The target was small ribosomal subunit protein uS19 from Dehalococcoides mccartyi. Its binding site combined loops with helical stretches, offering exposed backbone, nonpolar side chains and a few charges.

Target sequence: MSRSVKKGPALCPKLMKKVEVASATNQKSIIKTWARWSTITPLMVGLNVGVHDGRRHVPIYITENMVGHKLGEFTTTRNFRGHAKAEKVSQVK

Starting antibody Fv, heavy and light variable domains: VH: EVQLEQSGAELMKPGASVKISCKATGYNFPFYFIEWIKQRPGHSLEWIGEIFAGDGRTYYNEKVKGKVTFTADASSNTAYMQLSSLTSEDSAVYYCARLFGRRSYWGQGTTLTVSS VL: DIELTQSPATLSVTPGDSVSLSCRASQSIDIFLHWYQQKSHESPRLLIKYINILLSGIPSRFSGSGSGTDFTLSINSVETEDFGVYFCQQSKDYPYTFGGGTKLDIK

Here is the predicted structure of the unmutated complex.
């Protein structure tokens, strides 16, 4: 964790493995993760990621303009200010 | 274009150590794993392990525990593999590869010869 | 460790033949089976990920199939550039492992 702050972006390796599978197989189902600290990478664009906020996995559809940000930036509860940053929150029934 | 360029061939004595480099260009190096793969003459491919370039986290084949160390330097976009206590069993071609993602890229291979 | 057994060890064919190469895992590896090609004096090349996902730039004559423990790489109408060694590899569990290879030779 602390090493990535000094040398490169913070990324969760286990999440990246899930992302690889989902991207390669065109998985439509949500990828669940607890890694709020993980940086959004280009490979994640177009995937649905459920990021745990302490209570539930909040579904987030990843768009190009989110790359470089942390997943946790898009999971704050009550974060609807007209046009919240985490727009395209998908509610999978 | 994406490239992985490895350091040149090495001729070493038993008991020595060697460090093989793998310089990446053309992509966001910290966002991907680098795989290290060994191939002895006439043998199949053997997975040595991988390093996540972003945070330096490593995963090793248990068979190489204590022999191999991976590092990555995000400032130079270079991954390294150090082999210690060399024996003739370490004579092989070593590849670095980026297999994670929608395409794969391979270094040209580094031939290591360990002889007395 | 998960063992992968490839058969046959060598397959001799004439260009234009269609072939199937077998890979069998010692336990279920779900979809985590990948296929590589290595031509003489070259680095390996990844052909197929996750049983049947063809990578960019790989000819459509290559295809993969199977499930669980039994997997097949198929080449429809072998071309002269296809001769070489083919490896399967699993990424279900660490350590990742490769099969012993199938050499595709000209008859």
């Amino acid at each position: 964790m602390s090493r990535s702050v000094k040398k490169g972006p913070a990324l969760c390796p286990k999440l990246m493995k899930k992302v690889e599978v989902a991207s390669a197989t065109n998985q439509k189902s949500i990828i669940k993760t607890w890694a709020r600290w993980s940086t959004i990478t280009p490979l994640m664009v177009g995937l649905n990621v459920g990021v745990h906020d302490g209570r539930r996995h909040v579904p987030i559809y990843i768009t190009e303009n989110m790359v470089g940000h942390k997943l946790g930036e898009f999971t704050t509860t009550r974060n609807f200010r007209g046009h919240a940053k985490a727009e395209k929150v998908s509610q999978v029934k | 274009e994406v490239q992985l360029e490895q350091s040149g061939a090495e001729l070493m004595k038993p008991g020595a150590s060697v460090k093989i480099s793998c310089k990446a260009t053309g992509y966001n190096f910290p966002f991907y794993f680098i795989e290290w793969i060994k191939q002895r003459p006439g043998h199949s491919l053997e997975w040595i392990g991988e390093i996540f370039a972003g945070d330096g986290r490593t995963y090793y084949n248990e068979k190489v525990k204590g022999k191999v160390t991976f590092t990555a330097d995000a400032s130079s976009n270079t991954a390294y593999m150090q082999l210690s206590s060399l024996t003739s069993e370490d004579s092989a071609v070593y590849y670095c590869a980026r297999l994670f993602g929608r395409r794969s890229y391979w270094g040209q291979g580094t031939t290591l010869t360990v002889s007395s | 460790d998960i063992e992968l057994t490839q058969s046959p060890a060598t397959l001799s064919v004439t260009p234009g033949d269609s072939v199937s190469l077998s890979c069998r895992a010692s336990q279920s590896i779900d979809i985590f089976l990948h296929w590589y090609q290595q031509k003489s004096h070259e680095s390996p090349r990844l052909l197929i990920k996750y049983i049947n996902i063809l990578l960019s730039g790989i000819p459509s004559r290559f295809s993969g199939s199977g499930s669980g423990t039994d997997f097949t790489l198929s080449i429809n109408s072998v071309e002269t550039e296809d001769f070489g060694v083919y490896f399967c590899q699993q990424s279900k569990d660490y350590p990742y492992t490769f099969g012993g290879g199938t050499k595709l030779d000209i008859k």

Numbering runs sequentially along each chain, and residues belong to the target unless introduced as heavy-chain or light-chain. Every structure and binding effect described here was predicted by computation, not measured. In each trial, a script mutated the best design so far, called the reference.

## Trial 1: Heavy-chain 31, 52 and 59

The first variant combined heavy-chain F31→I, F52→H and Y59→R. F31 had rested against the target's P9, T41 and P42, F52 against L11, and Y59 against P13. In this variant, the binder's predicted hold on the target was much weaker. No reliable binding pose emerged, and the loss could not be assigned to any one mutation. The starting design remained the reference.

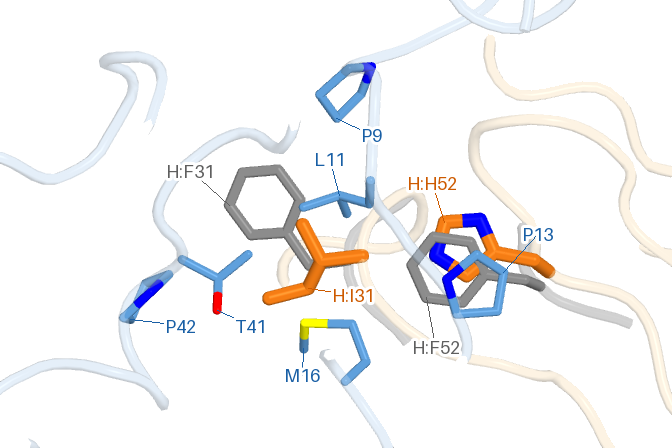
Heavy-chain F31→I and F52→H overlaid on the reference pose near target P9, L11 and P42, with old side chains gray, new ones orange and target residues blue. In every panel, a dashed line is a polar contact in that particular model; the text goes by what most predictions agree on, which may be fewer bonds.

## Trial 2: Heavy-chain 52, 100 and 102

Next came heavy-chain F52→Y, F100→S and R102→E. F52 had touched target L11, F100 had lain against M16, E20 and L43, and R102 had only grazed S23. Against this variant, the reference was predicted to remain the better binder. The new contacts were uncertain. Serine may have left a largely nonpolar patch uncovered, though the other mutations could also have contributed.

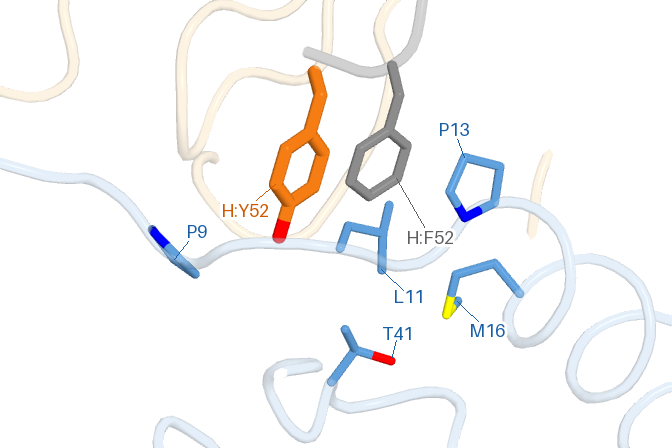
Heavy-chain F52→Y with target P9, L11, P13 and M16.

## Trial 3: Heavy-chain 52

Heavy-chain F52→D replaced the CDR-H2 ring beside target L11 with a short, acidic side chain. Predicted engagement of the target waned sharply, and the variant was dropped. It could not be placed with confidence. In this background, aspartate apparently did not make up for the ring's packing.

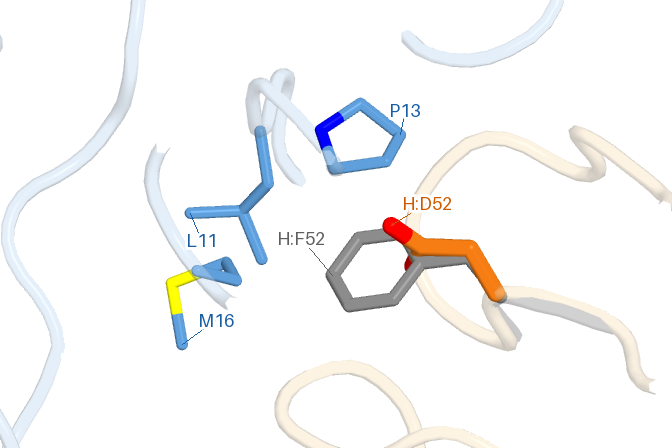
Heavy-chain F52→D overlaid on the reference pose, with target L11, P13 and M16.

## Trial 4: Heavy-chain 100

Heavy-chain F100→L changed the CDR-H3 residue that met target M16, E20 and L43. The prediction flagged it as probably far looser than the reference, which stayed in place. There was no dependable pose to inspect. Leucine is nonpolar too, so the difference presumably lay in how its smaller, branched shape suited the interface as it then stood.

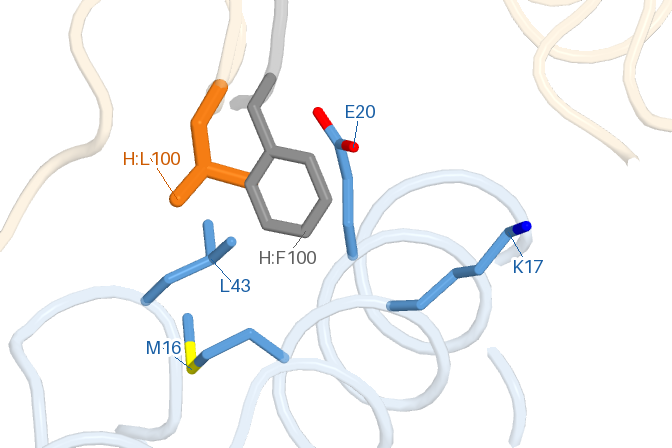
Heavy-chain F100→L among target M16, K17, E20 and L43.

## Trial 5: Heavy-chain 101

Heavy-chain G101→F added a large ring to a CDR-H3 residue whose backbone had hydrogen-bonded to target E20. The binder's computed hold was much weaker, and glycine was kept. The pose was unresolved, but a backbone so close to the target may have left little room for a side chain.

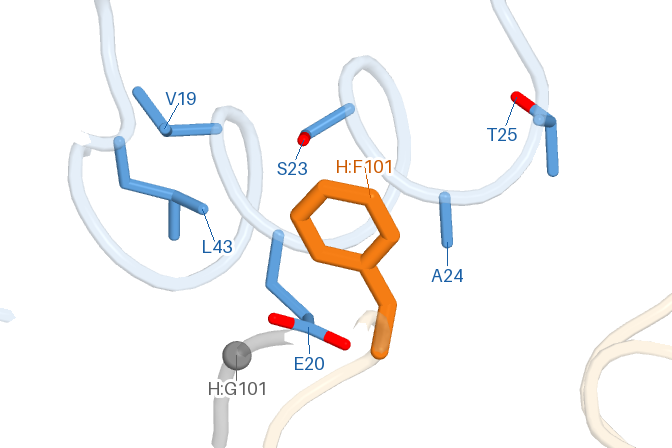
Heavy-chain G101→F overlaid on the reference pose, near target E20, S23 and A24.

## Trial 6: Heavy-chain 59

Heavy-chain Y59→R was now tested alone, replacing the CDR-H2 tyrosine that leaned on target P13. The reference was predicted to be the better binder by a wide margin and was retained. Arginine's contacts could not be established. Aromatic rings often stack well against proline, and a flexible, charged side chain was plausibly a poor substitute.

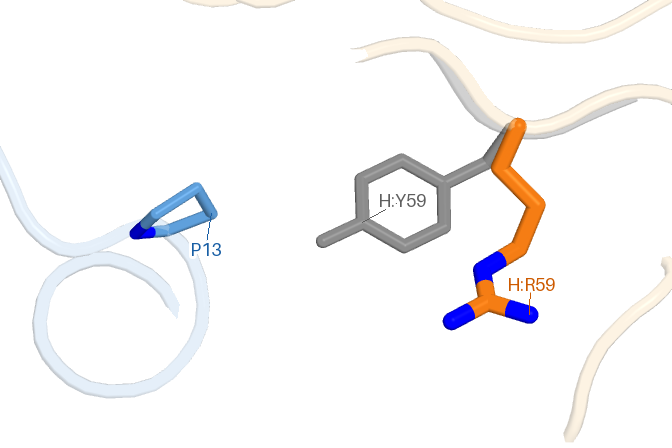
Heavy-chain Y59→R overlaid on the reference pose, beside target P13.

## Trial 7: Light-chain 32

Light-chain F32→R put a positive charge in CDR-L1, where phenylalanine had touched target V21. Modelled engagement fell steeply, so the reference stood. No trustworthy pose was found. One likely difficulty was that valine offers nothing to compensate a charged group for being drawn out of water.

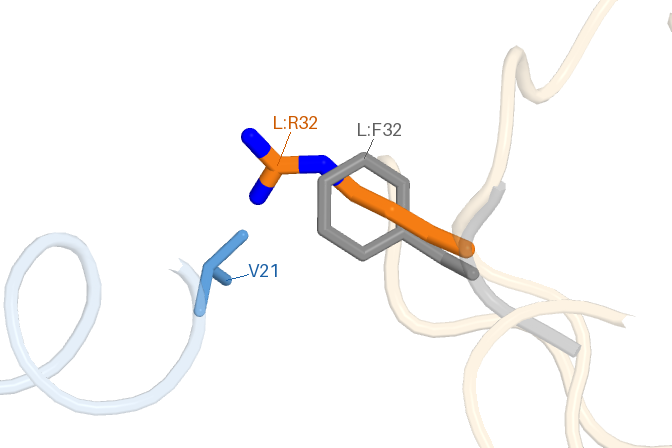
Light-chain F32→R beside target V21.

## Trial 8: Heavy-chain 31 and 100, light-chain 29

This trial joined heavy-chain F31→Q and F100→R with light-chain I29→V. F31 had covered target P9, T41 and P42, and F100 had met M16, E20 and L43, while I29 had no consistent contact. The variant was flagged as probably binding far more loosely than the reference and was set aside. Its placement was uncertain. Making two nonpolar contact residues polar was a plausible cause, although neither change was isolated.

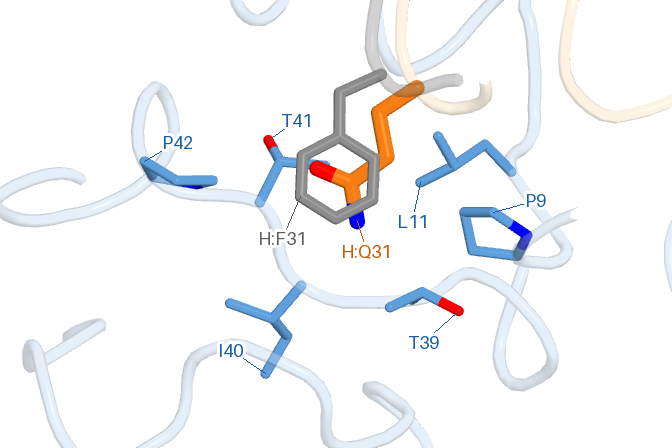
Heavy-chain F31→Q overlaid on the reference pose, near target P9, T41 and P42.

## Trial 9: Heavy-chain 56, light-chain 50 and 94

Heavy-chain G56→N came with light-chain Y50→Q and Y94→S. G56 had just brushed target R3, Y50 had lain along E20, V21 and A24, and Y94 had no lasting contact. The variant's predicted hold was much weaker, leaving the reference unchanged. No clear pose emerged. Losing the Y50 ring against the helix may have mattered, but so may changes in loop shape at the other positions.

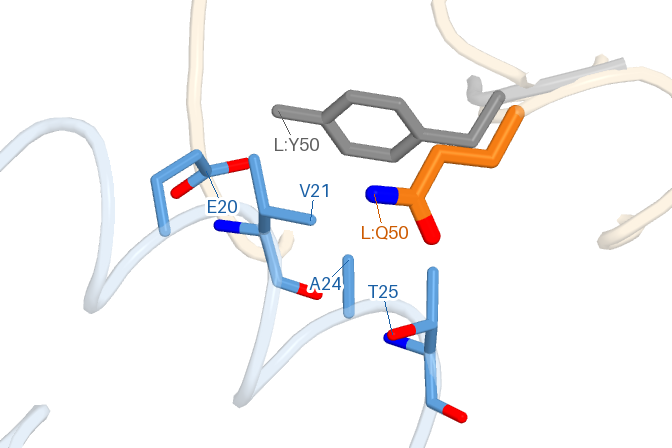
Light-chain Y50→Q overlaid on the reference pose, with target E20, V21, A24 and T25.

## Trial 10: Heavy-chain 101

Heavy-chain G101→N tried a modest, polar side chain at the glycine whose backbone bonded to target E20. The reference was expected to remain by far the better binder, and the variant had no reliable pose. Since both phenylalanine and asparagine had fared poorly, the position seemed to depend on glycine's small size or backbone freedom.

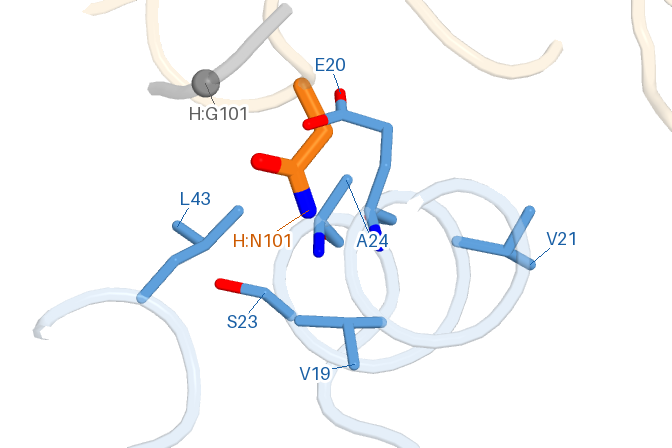
Heavy-chain G101→N overlaid on the reference pose, near target E20, S23 and A24.

## Trial 11: Heavy-chain 50, 100 and 101

Heavy-chain E50→D, F100→G and G101→P were made together. E50 had no regular target contact, whereas F100 touched M16, E20 and L43, and G101 supplied the backbone bond to E20. Computed engagement waned greatly, and none of the mutations was kept. The new interface could not be defined. Removing a side chain and stiffening its neighbor with proline, which lacks a backbone NH, could have reshaped CDR-H3.

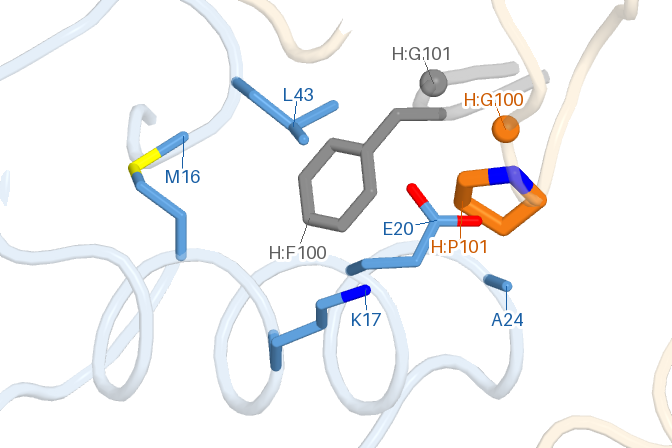
Heavy-chain F100→G and G101→P overlaid on the reference pose, with target M16, E20 and L43.

## Trial 12: Heavy-chain 31, 101 and 102

The mutations were heavy-chain F31→V, G101→D and R102→Y. F31 had sat against target P9, T41 and P42, G101 had bonded to E20, and R102 had skimmed S23. The prediction marked the variant as probably far looser than the reference, still the starting design. With no firm pose, the cause stayed open: less coverage of the prolines and an acidic group near E20 were both candidates.

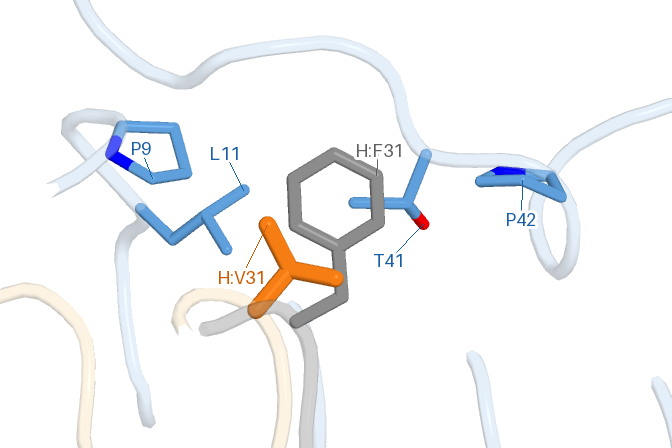
Heavy-chain F31→V overlaid on the reference pose, near target P9, L11, T41 and P42.

## Trial 13: Heavy-chain 52 and 100, light-chain 32

Heavy-chain F52→D and F100→L were combined with light-chain F32→L. The three rings had touched target L11, the M16/E20/L43 patch and V21, respectively. In this variant, the binder's predicted hold was stronger, and all three mutations entered the new reference.

Each replacement kept its predecessor's packing partners, and heavy-chain D52 added a hydrogen bond to the L11 backbone. Nearby, heavy-chain F33 reached L11, while heavy-chain D55 touched A10 and formed a backbone-to-backbone hydrogen bond with P9. Heavy-chain R57 left P13, light-chain Y50 left V21, and light-chain K49 lost its salt bridge to E20.

Both heavy-chain mutations had been strongly unfavorable alone, so their effects depended on context. Perhaps shrinking several side chains together let the binder settle differently against the target loop. Light-chain F32→L was never tested alone and could not be given sole credit.

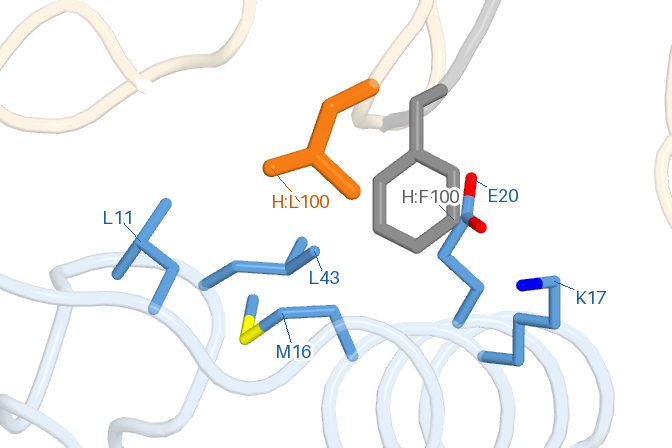
Heavy-chain F100→L with target L11, M16, K17, E20 and L43.

## Trial 14: Light-chain 32

Light-chain L32→Y replaced the new leucine next to target V21 with tyrosine. With this mutation, the reference was predicted to be outperformed as a binder, and the variant took its place.

Y32 lay against target K17 instead of V21. Light-chain Y50 also gained contact with K17 while leaving A24, and light-chain Y96 stopped packing against K17. Light-chain K49, in the framework, touched E20 and recovered its salt bridge. Tyrosine's flat ring likely suited the long hydrocarbon stem of K17, and the restored charge pair may have helped.

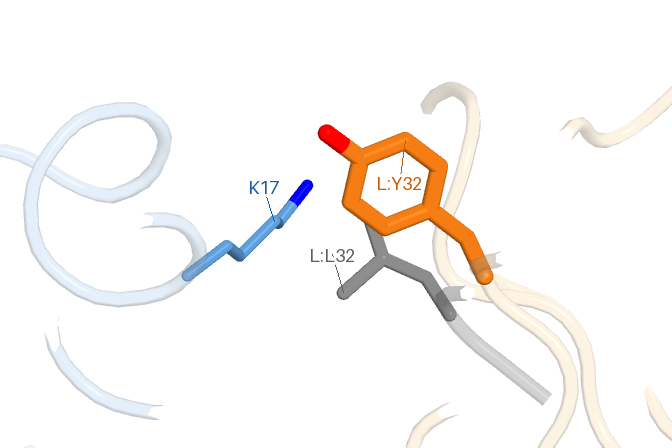
Light-chain L32→Y beside target K17, with the previous binder overlaid on the new pose.

## Trial 15: Heavy-chain 54

Heavy-chain G54→H altered a CDR-H2 glycine whose backbone had hydrogen-bonded to that of target G8. Predicted engagement dropped sharply, and the mutation was discarded.

H54 rested on target A10, heavy-chain D52 and D55 gained hydrogen bonds to the A10 backbone, and heavy-chain R57 reached P9. However, heavy-chain P30 and F31 both came off P9, and D55 lost its backbone bond there. Histidine seemed to have shifted how the loops met, creating contacts worth less than those it displaced.

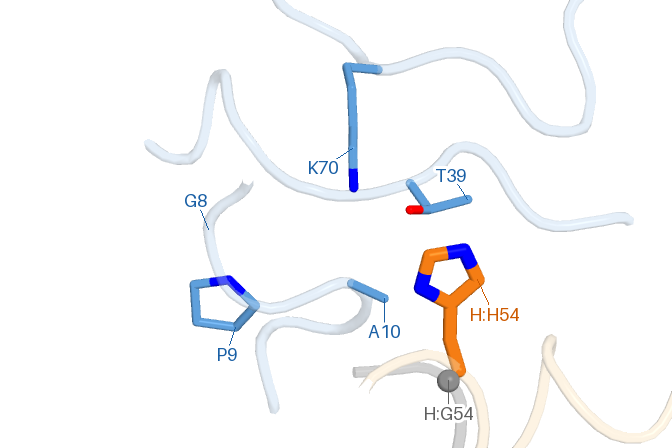
Heavy-chain G54→H near target G8, P9 and A10.

## Trial 16: Heavy-chain 52 and 59, light-chain 50

Heavy-chain D52→F and Y59→L accompanied light-chain Y50→N. D52 had touched target L11 and bonded to its backbone, and Y59 had covered P13. In this reference, Y50 lay along K17, E20 and V21 and hydrogen-bonded to E20. The variant was flagged as probably a far looser binder and was not adopted. No convincing pose emerged. Losing the aspartate's hydrogen bond or either tyrosine ring could have contributed.

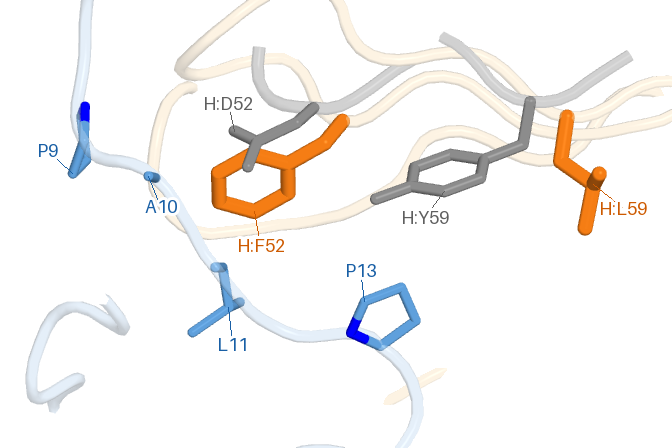
Heavy-chain D52→F and Y59→L with target P9, A10, L11 and P13.

## What the predictions favored

The best design came from trial 14 and was predicted to bind far better than the start. It carried heavy-chain F52→D and F100→L, plus light-chain F32→Y.

Final sequence: VH: EVQLEQSGAELMKPGASVKISCKATGYNFPFYFIEWIKQRPGHSLEWIGEIDAGDGRTYYNEKVKGKVTFTADASSNTAYMQLSSLTSEDSAVYYCARLLGRRSYWGQGTTLTVSS VL: DIELTQSPATLSVTPGDSVSLSCRASQSIDIYLHWYQQKSHESPRLLIKYINILLSGIPSRFSGSGSGTDFTLSINSVETEDFGVYFCQQSKDYPYTFGGGTKLDIK

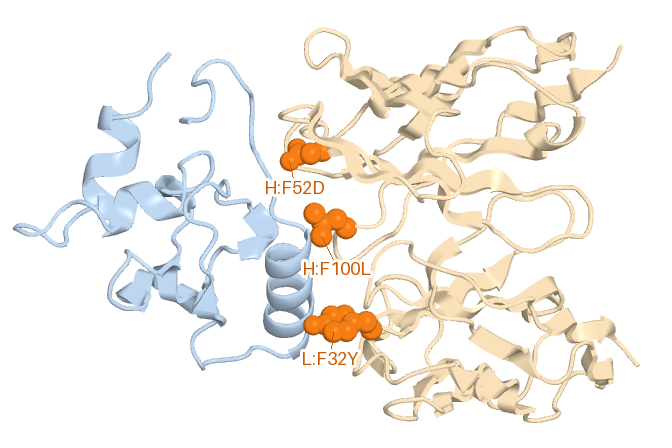
The whole final complex, with the target pale blue, the binder pale orange and side chains that differ from the start as orange spheres.

Around the target's prolines, the predictions favored aromatic rings: heavy-chain F31 against P9 and P42, and heavy-chain F33 and Y59 against P13. Of these, only Y59 was tested alone. The target backbone from G8 to L11 was best met by hydrogen bonds from heavy-chain D52, G54 and D55, with glycine preferred over histidine at 54.

Along the helix, the favored arrangement placed nonpolar heavy-chain L100 against M16, E20 and nearby L43. E20 was held by the backbone of heavy-chain G101, the positive charge of light-chain K49 and a hydrogen bond from light-chain Y50. K17 met the rings of light-chain Y32 and Y50 and hydrogen-bonded with light-chain S91 and Y96.

The predictions argued against adding side chains at heavy-chain 54 or 101, and against arginine at heavy-chain 59 or light-chain 32. They favored the smaller heavy-chain D52 and L100 only when introduced together with a change at light-chain 32, so these mutations were best treated as a set.